Client: The target is an acyl carrier protein from Streptosporangiaceae: MTELEELIGDVISAVGGLSPPVDAVFFESGVTSVMLPALHEKIRRRTGRDFPLTAFFAHPTIRSLAAYLDGPLAAPEPLNDRPQGLAAARRNLRAQLMQRKG

The starting antibody Fv is: VH: DVQLQQSGAELVRPGASVKLSCKASGYSSTLLVMHWVKQTPVHGLEWIGAIQLNNGNTAYSQKFKGKATKTADKSSSTAYMELRSLTSEDSAVYYCTIPVYDESSGDYWGQGTLVTVSS VL: DIVMTQSPKSMSMSVGERVTLSCKASENIGNRISWYQQKPEQSPKLLIYGDLPRLTGVPDRFTGSGSATDFTLTLSSVQAEDLADYYCGQYTRNRWTFGAGTKLELK

Predicted structure:
Amino acid sequence: MTELEELIGDVISAVGGLSPPVDAVFFESGVTSVMLPALHEKIRRRTGRDFPLTAFFAHPTIRSLAAYLDGPLAAPEPLNDRPQGLAAARRNLRAQLMQRKG
Amino acid sequence: DVQLQQSGAELVRPGASVKLSCKASGYSSTLLVMHWVKQTPVHGLEWIGAIQLNNGNTAYSQKFKGKATKTADKSSSTAYMELRSLTSEDSAVYYCTIPVYDESSGDYWGQGTLVTVSS
Amino acid sequence: DIVMTQSPKSMSMSVGERVTLSCKASENIGNRISWYQQKPEQSPKLLIYGDLPRLTGVPDRFTGSGSATDFTLTLSSVQAEDLADYYCGQYTRNRWTFGAGTKLELK
Repeated sequence: MTELEELIGDVISAVGGLSPPVDAVFFESGVTSVMLPALHEKIRRRTGRDFPLTAFFAHPTIRSLAAYLDGPLAAPEPLNDRPQGLAAARRNLRAQLMQRKG
Repeated sequence: DVQLQQSGAELVRPGASVKLSCKASGYSSTLLVMHWVKQTPVHGLEWIGAIQLNNGNTAYSQKFKGKATKTADKSSSTAYMELRSLTSEDSAVYYCTIPVYDESSGDYWGQGTLVTVSS
Repeated sequence: DIVMTQSPKSMSMSVGERVTLSCKASENIGNRISWYQQKPEQSPKLLIYGDLPRLTGVPDRFTGSGSATDFTLTLSSVQAEDLADYYCGQYTRNRWTFGAGTKLELK
């Protein structure tokens, strides 16, 4: 487990009392959408790394989110943490997970 | 007790280069992102760029690409910034900073390094 | 880059007056505004970041408001020690930009 993976896990534990495995999908492990603003704020503050709220859906495990945050400080993505953008990101993840089971 | 200690003032000639340093102490994480900020009376605060100390990944403001080069020594928690091809426009105070925003600590700034480029 | 436009450039006030400083972003930054205070011969100091609770050591007379593109910093009753330069800033997509600053002076 990397230092960044441990940090993300510690934040999830602090906000929601959860200890998901690093490869478990957040939203299949008890993380809810009401938790996301607090998770987002604490992870950004403790890592000094900015990311859109939609990253929780695009990189939906501790391991994948950590890999994303540890990547290059590269070209910016459009900021899309409004409710409509988050809803679209959630729908895309649910579709991917249903295909995985299907 | 996080402290950022910057190197001392520099008096340099046009065309030269200067390498500034910023050492973080009292911070136990290897996940530091060190930022550099230039300050002049004319332009106020200007972000130069950032470096992730754990992996050396950088970002630069477009204005400072080619002017500034950032490096880091992870083992000593020290960030470096080299300014090249100096002109009078580079005379400024240069800050390093770590933007850590928990409720109890706010952010951390070095004391600033004055660079004076004299003809 | 996101341009941060601060106004006014300077302001002269008496102790006890209410002060409102403005900052406008060139595109929507959500609530990711930062406000800094810088006194003469000192480094900048973060006063307010986004919607976070008041940072330790920041007097309760400082409040921030606004969202999307229009933001304000309000001092409810200016004190002598509040005379400083004030900067807004934002950090999104790994790019940090600042307003040009507002100088707060005594009359």

Consultant: All structures and binding outcomes here are computed estimates, and none has been measured.

Client: Numbering sequentially along the heavy chain (HC) and light chain (LC), what do HC L31→R and HC A59→Y do?

Consultant: This design is predicted to bind more weakly, so the start remains the working design. HC L31 in CDR-H1 rests against the target's helical E3 and L4, and HC A59 in CDR-H2 against target L73. Larger, more polar side chains may fit poorly there, but the edited complex is too uncertain to interpret.

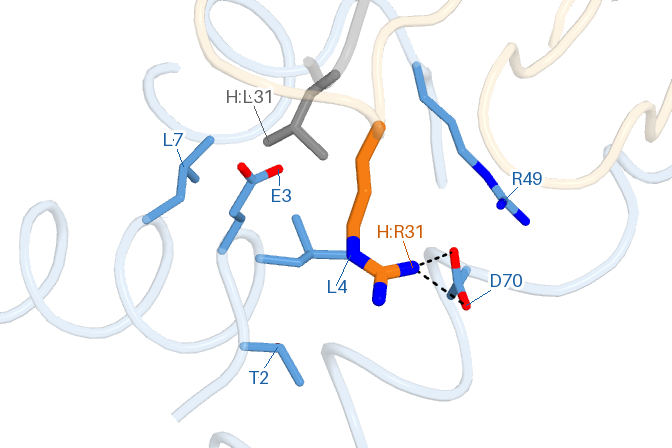
HC L31→R near target E3, L4 and R49, with the old side chain gray, the new one orange and target residues blue. Throughout, dashed lines are the polar contacts of just the one model drawn; the discussion ignores those that don't recur across predictions.

Client: What about HC A59→I, HC E103→Q and LC R93→Y?

Consultant: Predicted binding is about the same, and the edits are dropped. Isoleucine still meets target L73, and glutamine, like glutamate, only grazes target R45. The tyrosine in CDR-L3 gains packing on target F51 and P52 to no evident benefit, while its backbone keeps the hydrogen bond to target D50.

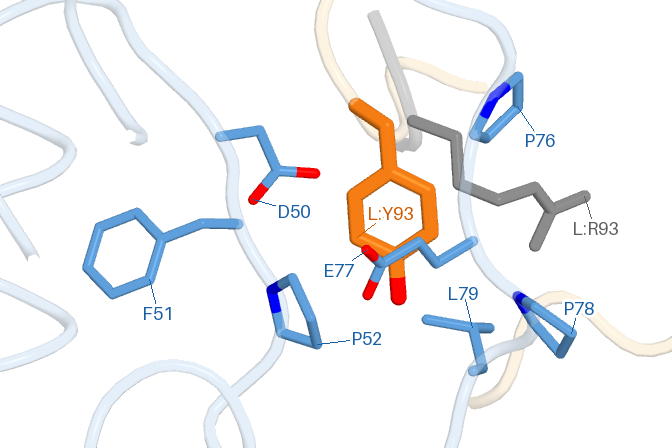
LC R93→Y with target D50, F51, P52 and P76 to L79.

Client: And HC V33→N with LC T92→V?

Consultant: The pair is expected to enhance affinity and enters the working design. HC V33 in CDR-H1 simply lies against target R49, whereas asparagine's amide also hydrogen-bonds to it and to the backbone of target T47 and G48. Satisfying that loop's polar groups may help. LC position 92 hardly reaches the target either way, though its share cannot be separated.

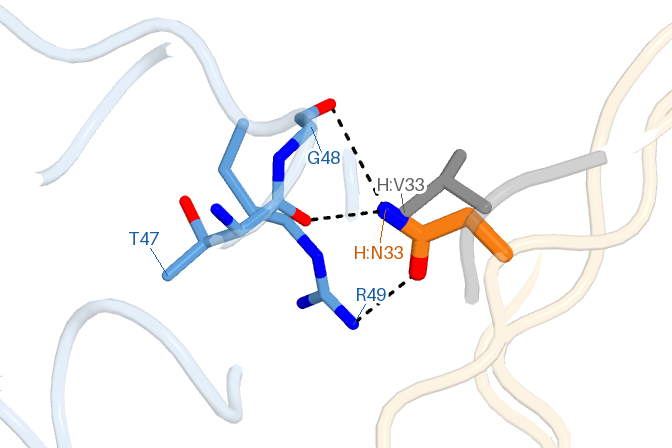
HC V33→N with target T47, G48 and R49.

Client: How do HC M34→I and HC D102→N fare?

Consultant: They are predicted to impair binding and are discarded. Neither position, in CDR-H1 and CDR-H3 respectively, has a stable target contact before or after. A hydrogen bond from LC R95 to the backbone of target L73 disappears, so the effect may be indirect.

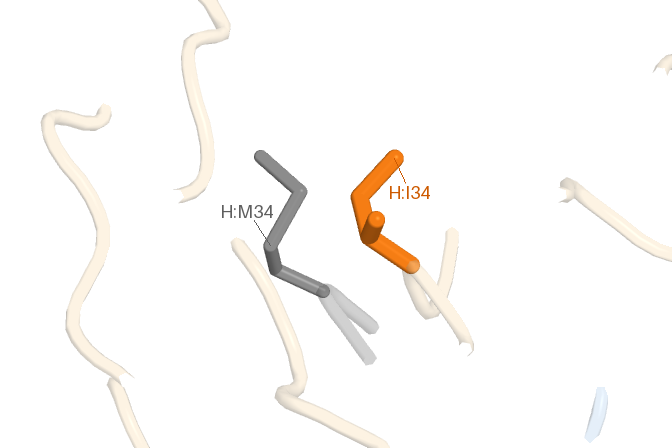
HC M34→I, with no target residue close enough to draw.

Client: What happens with HC N33→V, LC R54→Q and LC W96→L?

Consultant: This design is predicted to bind more tightly and becomes the working design. The restored valine trades asparagine's polar contacts for a backbone-to-backbone hydrogen bond with target T47 and packing on target G48, R49 and L73. Neither LC position contacts the target steadily, but HC Q52 and LC Y91 gain bonds to the target backbone at L69 and G48, respectively. Since both directions of the valine swap accompany gains, the partner edits may matter, perhaps by adjusting how the Fv sits.

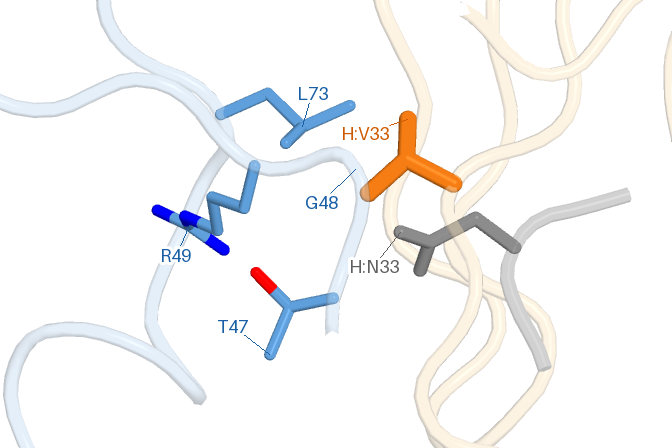
HC N33→V with target T47, G48, R49 and L73.

Client: What about LC V92→R and LC N94→D?

Consultant: Expected affinity is essentially unchanged, so neither is kept. In CDR-L3, aspartate preserves asparagine's hydrogen bond to the backbone of target D50 and adds a salt bridge to target R49, while the arginine only brushes the surface. HC Q52 loses its bond to target R49 and LC Y91 its bond to target G48, possibly cancelling the gain.

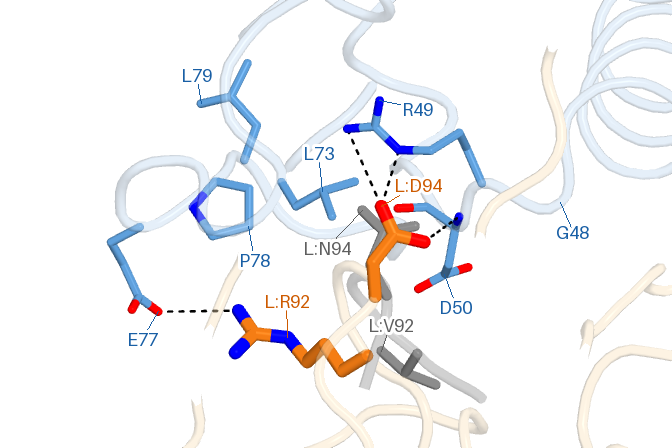
LC N94→D and LC V92→R with target R49, D50, L73 and E77.

Client: And HC S28→H with LC N94→G?

Consultant: These are predicted to impair binding severely, and the working design stands. The histidine in CDR-H1 gains a hydrogen bond to target E3 and packs against target L7. Glycine, however, gives up the bond to target D50 and the packing on target L73, and may loosen CDR-L3. That seems the likelier cause, although the edits are not tested apart.

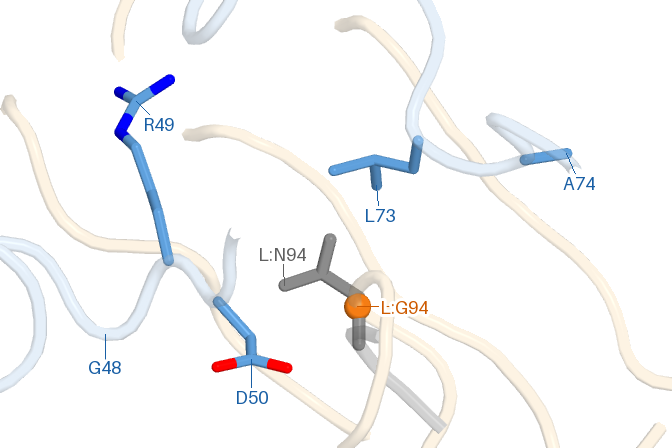
LC N94→G with target R49, D50 and L73.

Client: What do HC N57→F and HC V100→E do?

Consultant: They are expected to reduce affinity sharply and are dropped. HC N57 in CDR-H2 hydrogen-bonds to the backbone of target D70 and G71. Phenylalanine cannot, and merely leans on target G71 and P72. In CDR-H3, glutamate loses valine's packing on target R45 and forms no salt bridge despite the opposite charge. Either loss could contribute.

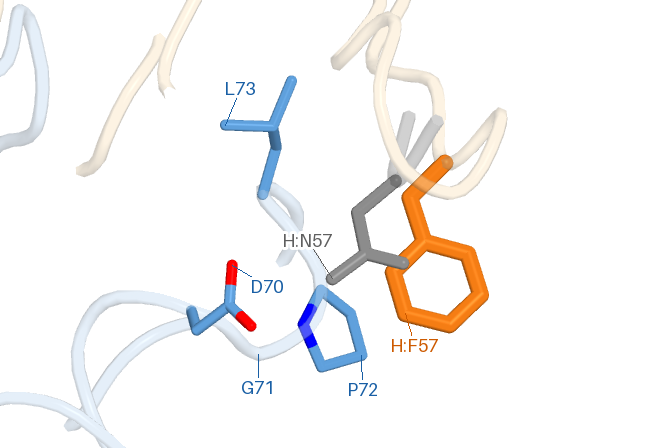
HC N57→F with target D70, G71, P72 and L73.

Client: How about HC Q52→Y, LC I29→F and LC R93→I?

Consultant: That design is predicted to bind far more weakly and is set aside. In CDR-H2, tyrosine replaces glutamine's hydrogen bonds to target R49 and L69 with packing on target D70 and L73. Isoleucine retains the backbone bond to target D50. The phenylalanine newly reaches target P76 to P78, which might mean CDR-L1 has shifted to accommodate it. The extra packing evidently does not rescue the combination.

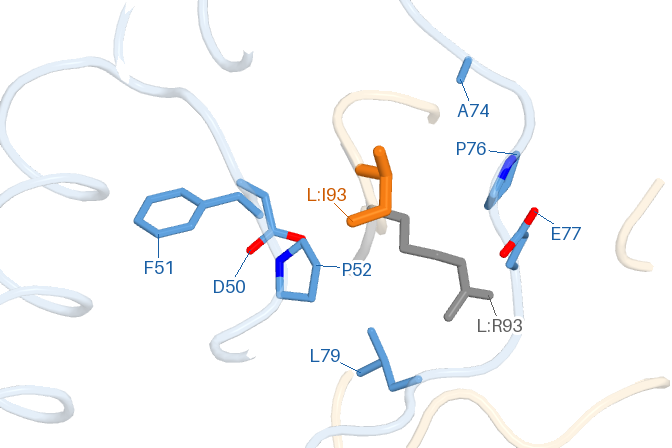
LC R93→I with target D50, F51 and P52.

Client: And HC N57→K with HC A59→S?

Consultant: These CDR-H2 edits are expected to reduce affinity, so both are left out. Serine still touches target L73, as alanine does. Lysine keeps the bond to the backbone of target D70 but loses the one to target G71, suggesting that a short amide fits this turn better than a long, flexible amine.

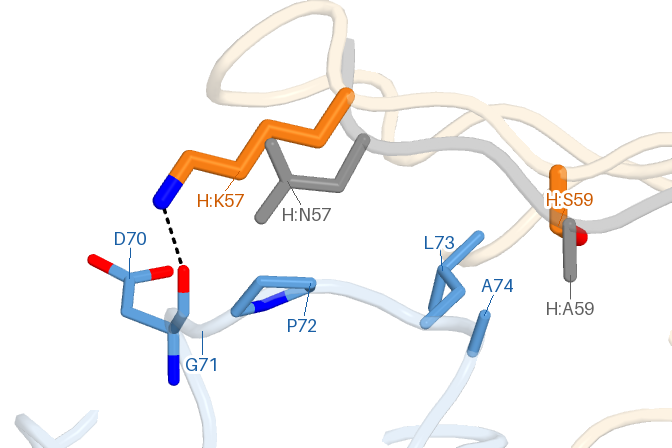
HC N57→K and HC A59→S with target D70, G71 and L73.

Client: What comes of HC N57→E and LC N94→W?

Consultant: The pair is predicted to impair binding greatly and is not retained. Glutamate, unable to donate hydrogen bonds as asparagine does, loses both links to the backbone of target D70 and G71. Tryptophan spreads over target G48, R49 and L73 but forfeits the bond to target D50. Both edits remove bonds to the target backbone, a plausible reason for the drop.

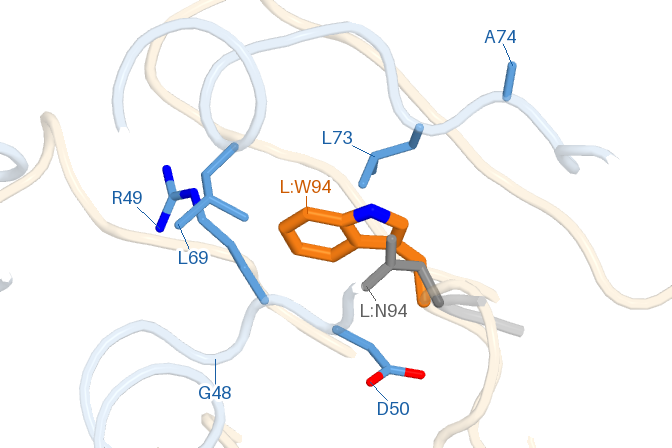
LC N94→W with target G48, R49, D50 and L73.

Client: What about HC L32→W and LC R32→Q?

Consultant: Predicted binding holds level, and the working design stays. Tryptophan in CDR-H1 settles against target T47. In CDR-L1, glutamine removes a salt bridge to target D50, but also a positive charge close to target R44. The lost attraction and relieved repulsion may balance.

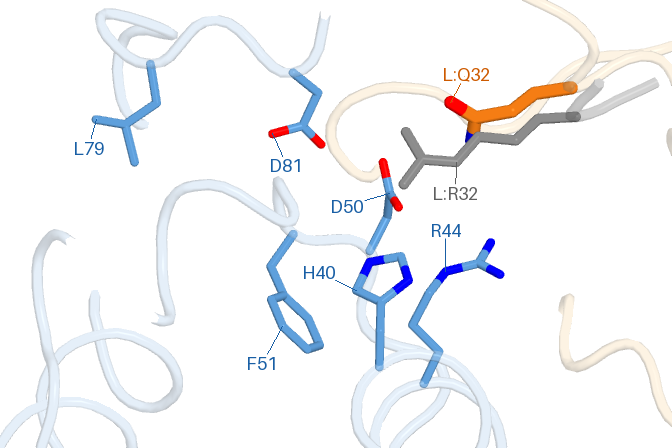
LC R32→Q with target H40, R44 and D50.

Client: And HC Q52→W with LC R93→M?

Consultant: Little change in affinity is expected, so neither is adopted. Tryptophan exchanges glutamine's hydrogen bonds for packing on target L73, while methionine keeps the backbone bond to target D50 and lies against target F51 and P52. An aromatic ring can thus be tolerated at HC position 52, which casts some suspicion on LC I29→F in the earlier design.

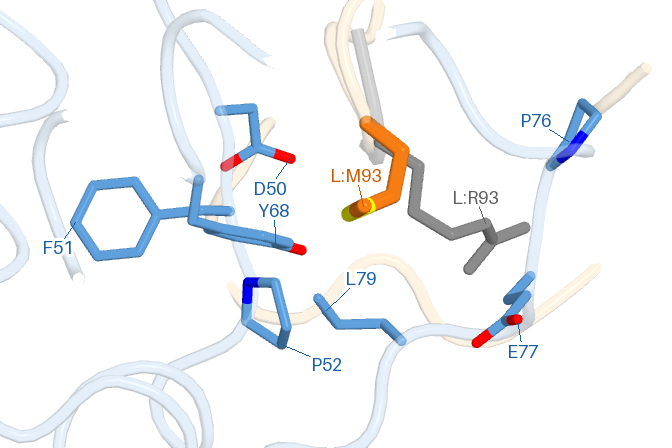
LC R93→M with target D50, F51 and P52.

Client: How do HC N54→V and LC R32→G fare?

Consultant: The design is predicted to bind about as tightly, and it is not carried forward. Valine in CDR-H2 loses a hydrogen bond to target D70, but HC Q52 picks one up, perhaps compensating. Glycine removes both the attraction to target D50 and the repulsion from target R44, again suggesting that this arginine offers little net benefit.

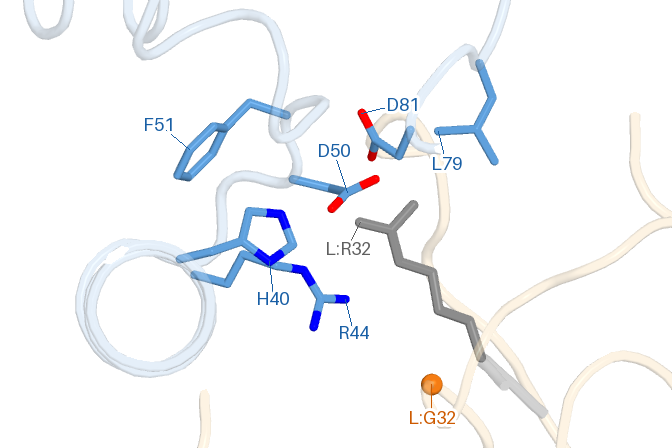
LC R32→G with target H40, R44 and D50.

Client: What do HC S28→A and HC D102→N do?

Consultant: They are predicted to improve binding and join the working design. Alanine loses serine's glancing touch on target E3, and HC position 102 still has no stable target contact, so the contacts do not explain the gain. HC D102→N also appears in the unfavorable design with HC M34→I, but both partner and background differ, leaving its own effect unresolved.

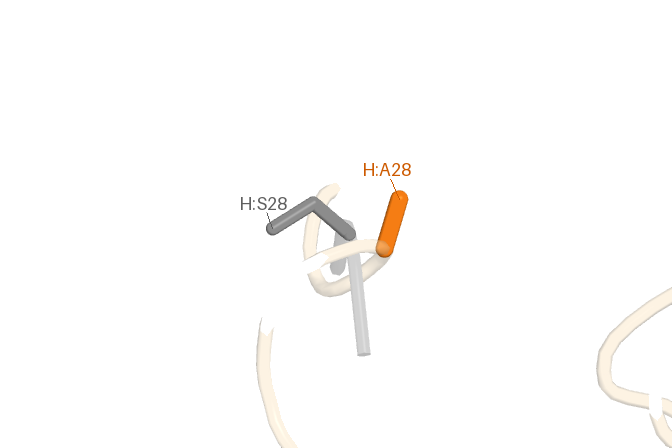
HC S28→A, with no target residue close enough to draw.

Client: Which design is best overall?

Consultant: The one carrying HC S28→A, HC D102→N, LC R54→Q, LC T92→V and LC W96→L: VH: DVQLQQSGAELVRPGASVKLSCKASGYASTLLVMHWVKQTPVHGLEWIGAIQLNNGNTAYSQKFKGKATKTADKSSSTAYMELRSLTSEDSAVYYCTIPVYNESSGDYWGQGTLVTVSS VL: DIVMTQSPKSMSMSVGERVTLSCKASENIGNRISWYQQKPEQSPKLLIYGDLPQLTGVPDRFTGSGSATDFTLTLSSVQAEDLADYYCGQYVRNRLTFGAGTKLELK

It is predicted to bind much more tightly than the start, with moderate confidence in the modelled interface. None of the changed residues is a main contact, so their benefit is presumably indirect.

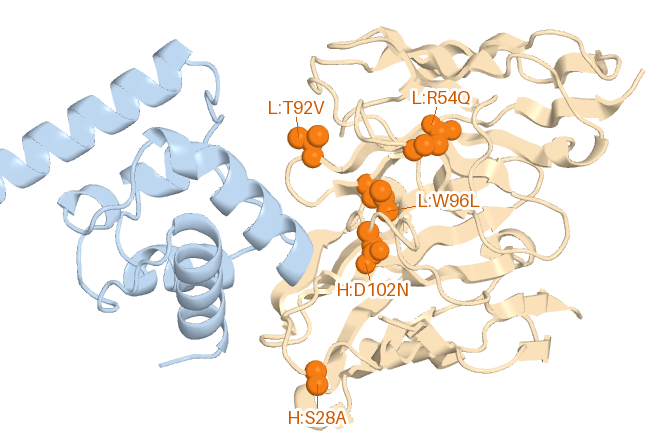
The whole final complex, with the target pale blue, the binder pale orange and side chains that differ from the start as orange spheres.

Client: So what does this target want from a binder?

Consultant: The predictions favor hydrogen bonds to the target's backbone around T47 to D50 and L69 to G71. That means asparagine at HC position 57 and asparagine, or possibly aspartate, at LC position 94, supported by HC Q52, HC N55 and LC Y91. They also favor keeping modest nonpolar side chains nearby: HC L31 on target E3 and L4, HC V33 on target R49 and L73, HC A59 on target L73, and HC V100 on target R45. LC position 93 bonds through its own backbone and appears to accept varied side chains, while LC R32 and HC N54 look replaceable.

With the caveat that every edit comes in combination, the predictions argue against aromatic or charged residues at HC position 57, glycine or tryptophan at LC position 94, and giving up the hydrogen bonds at those two positions for extra packing.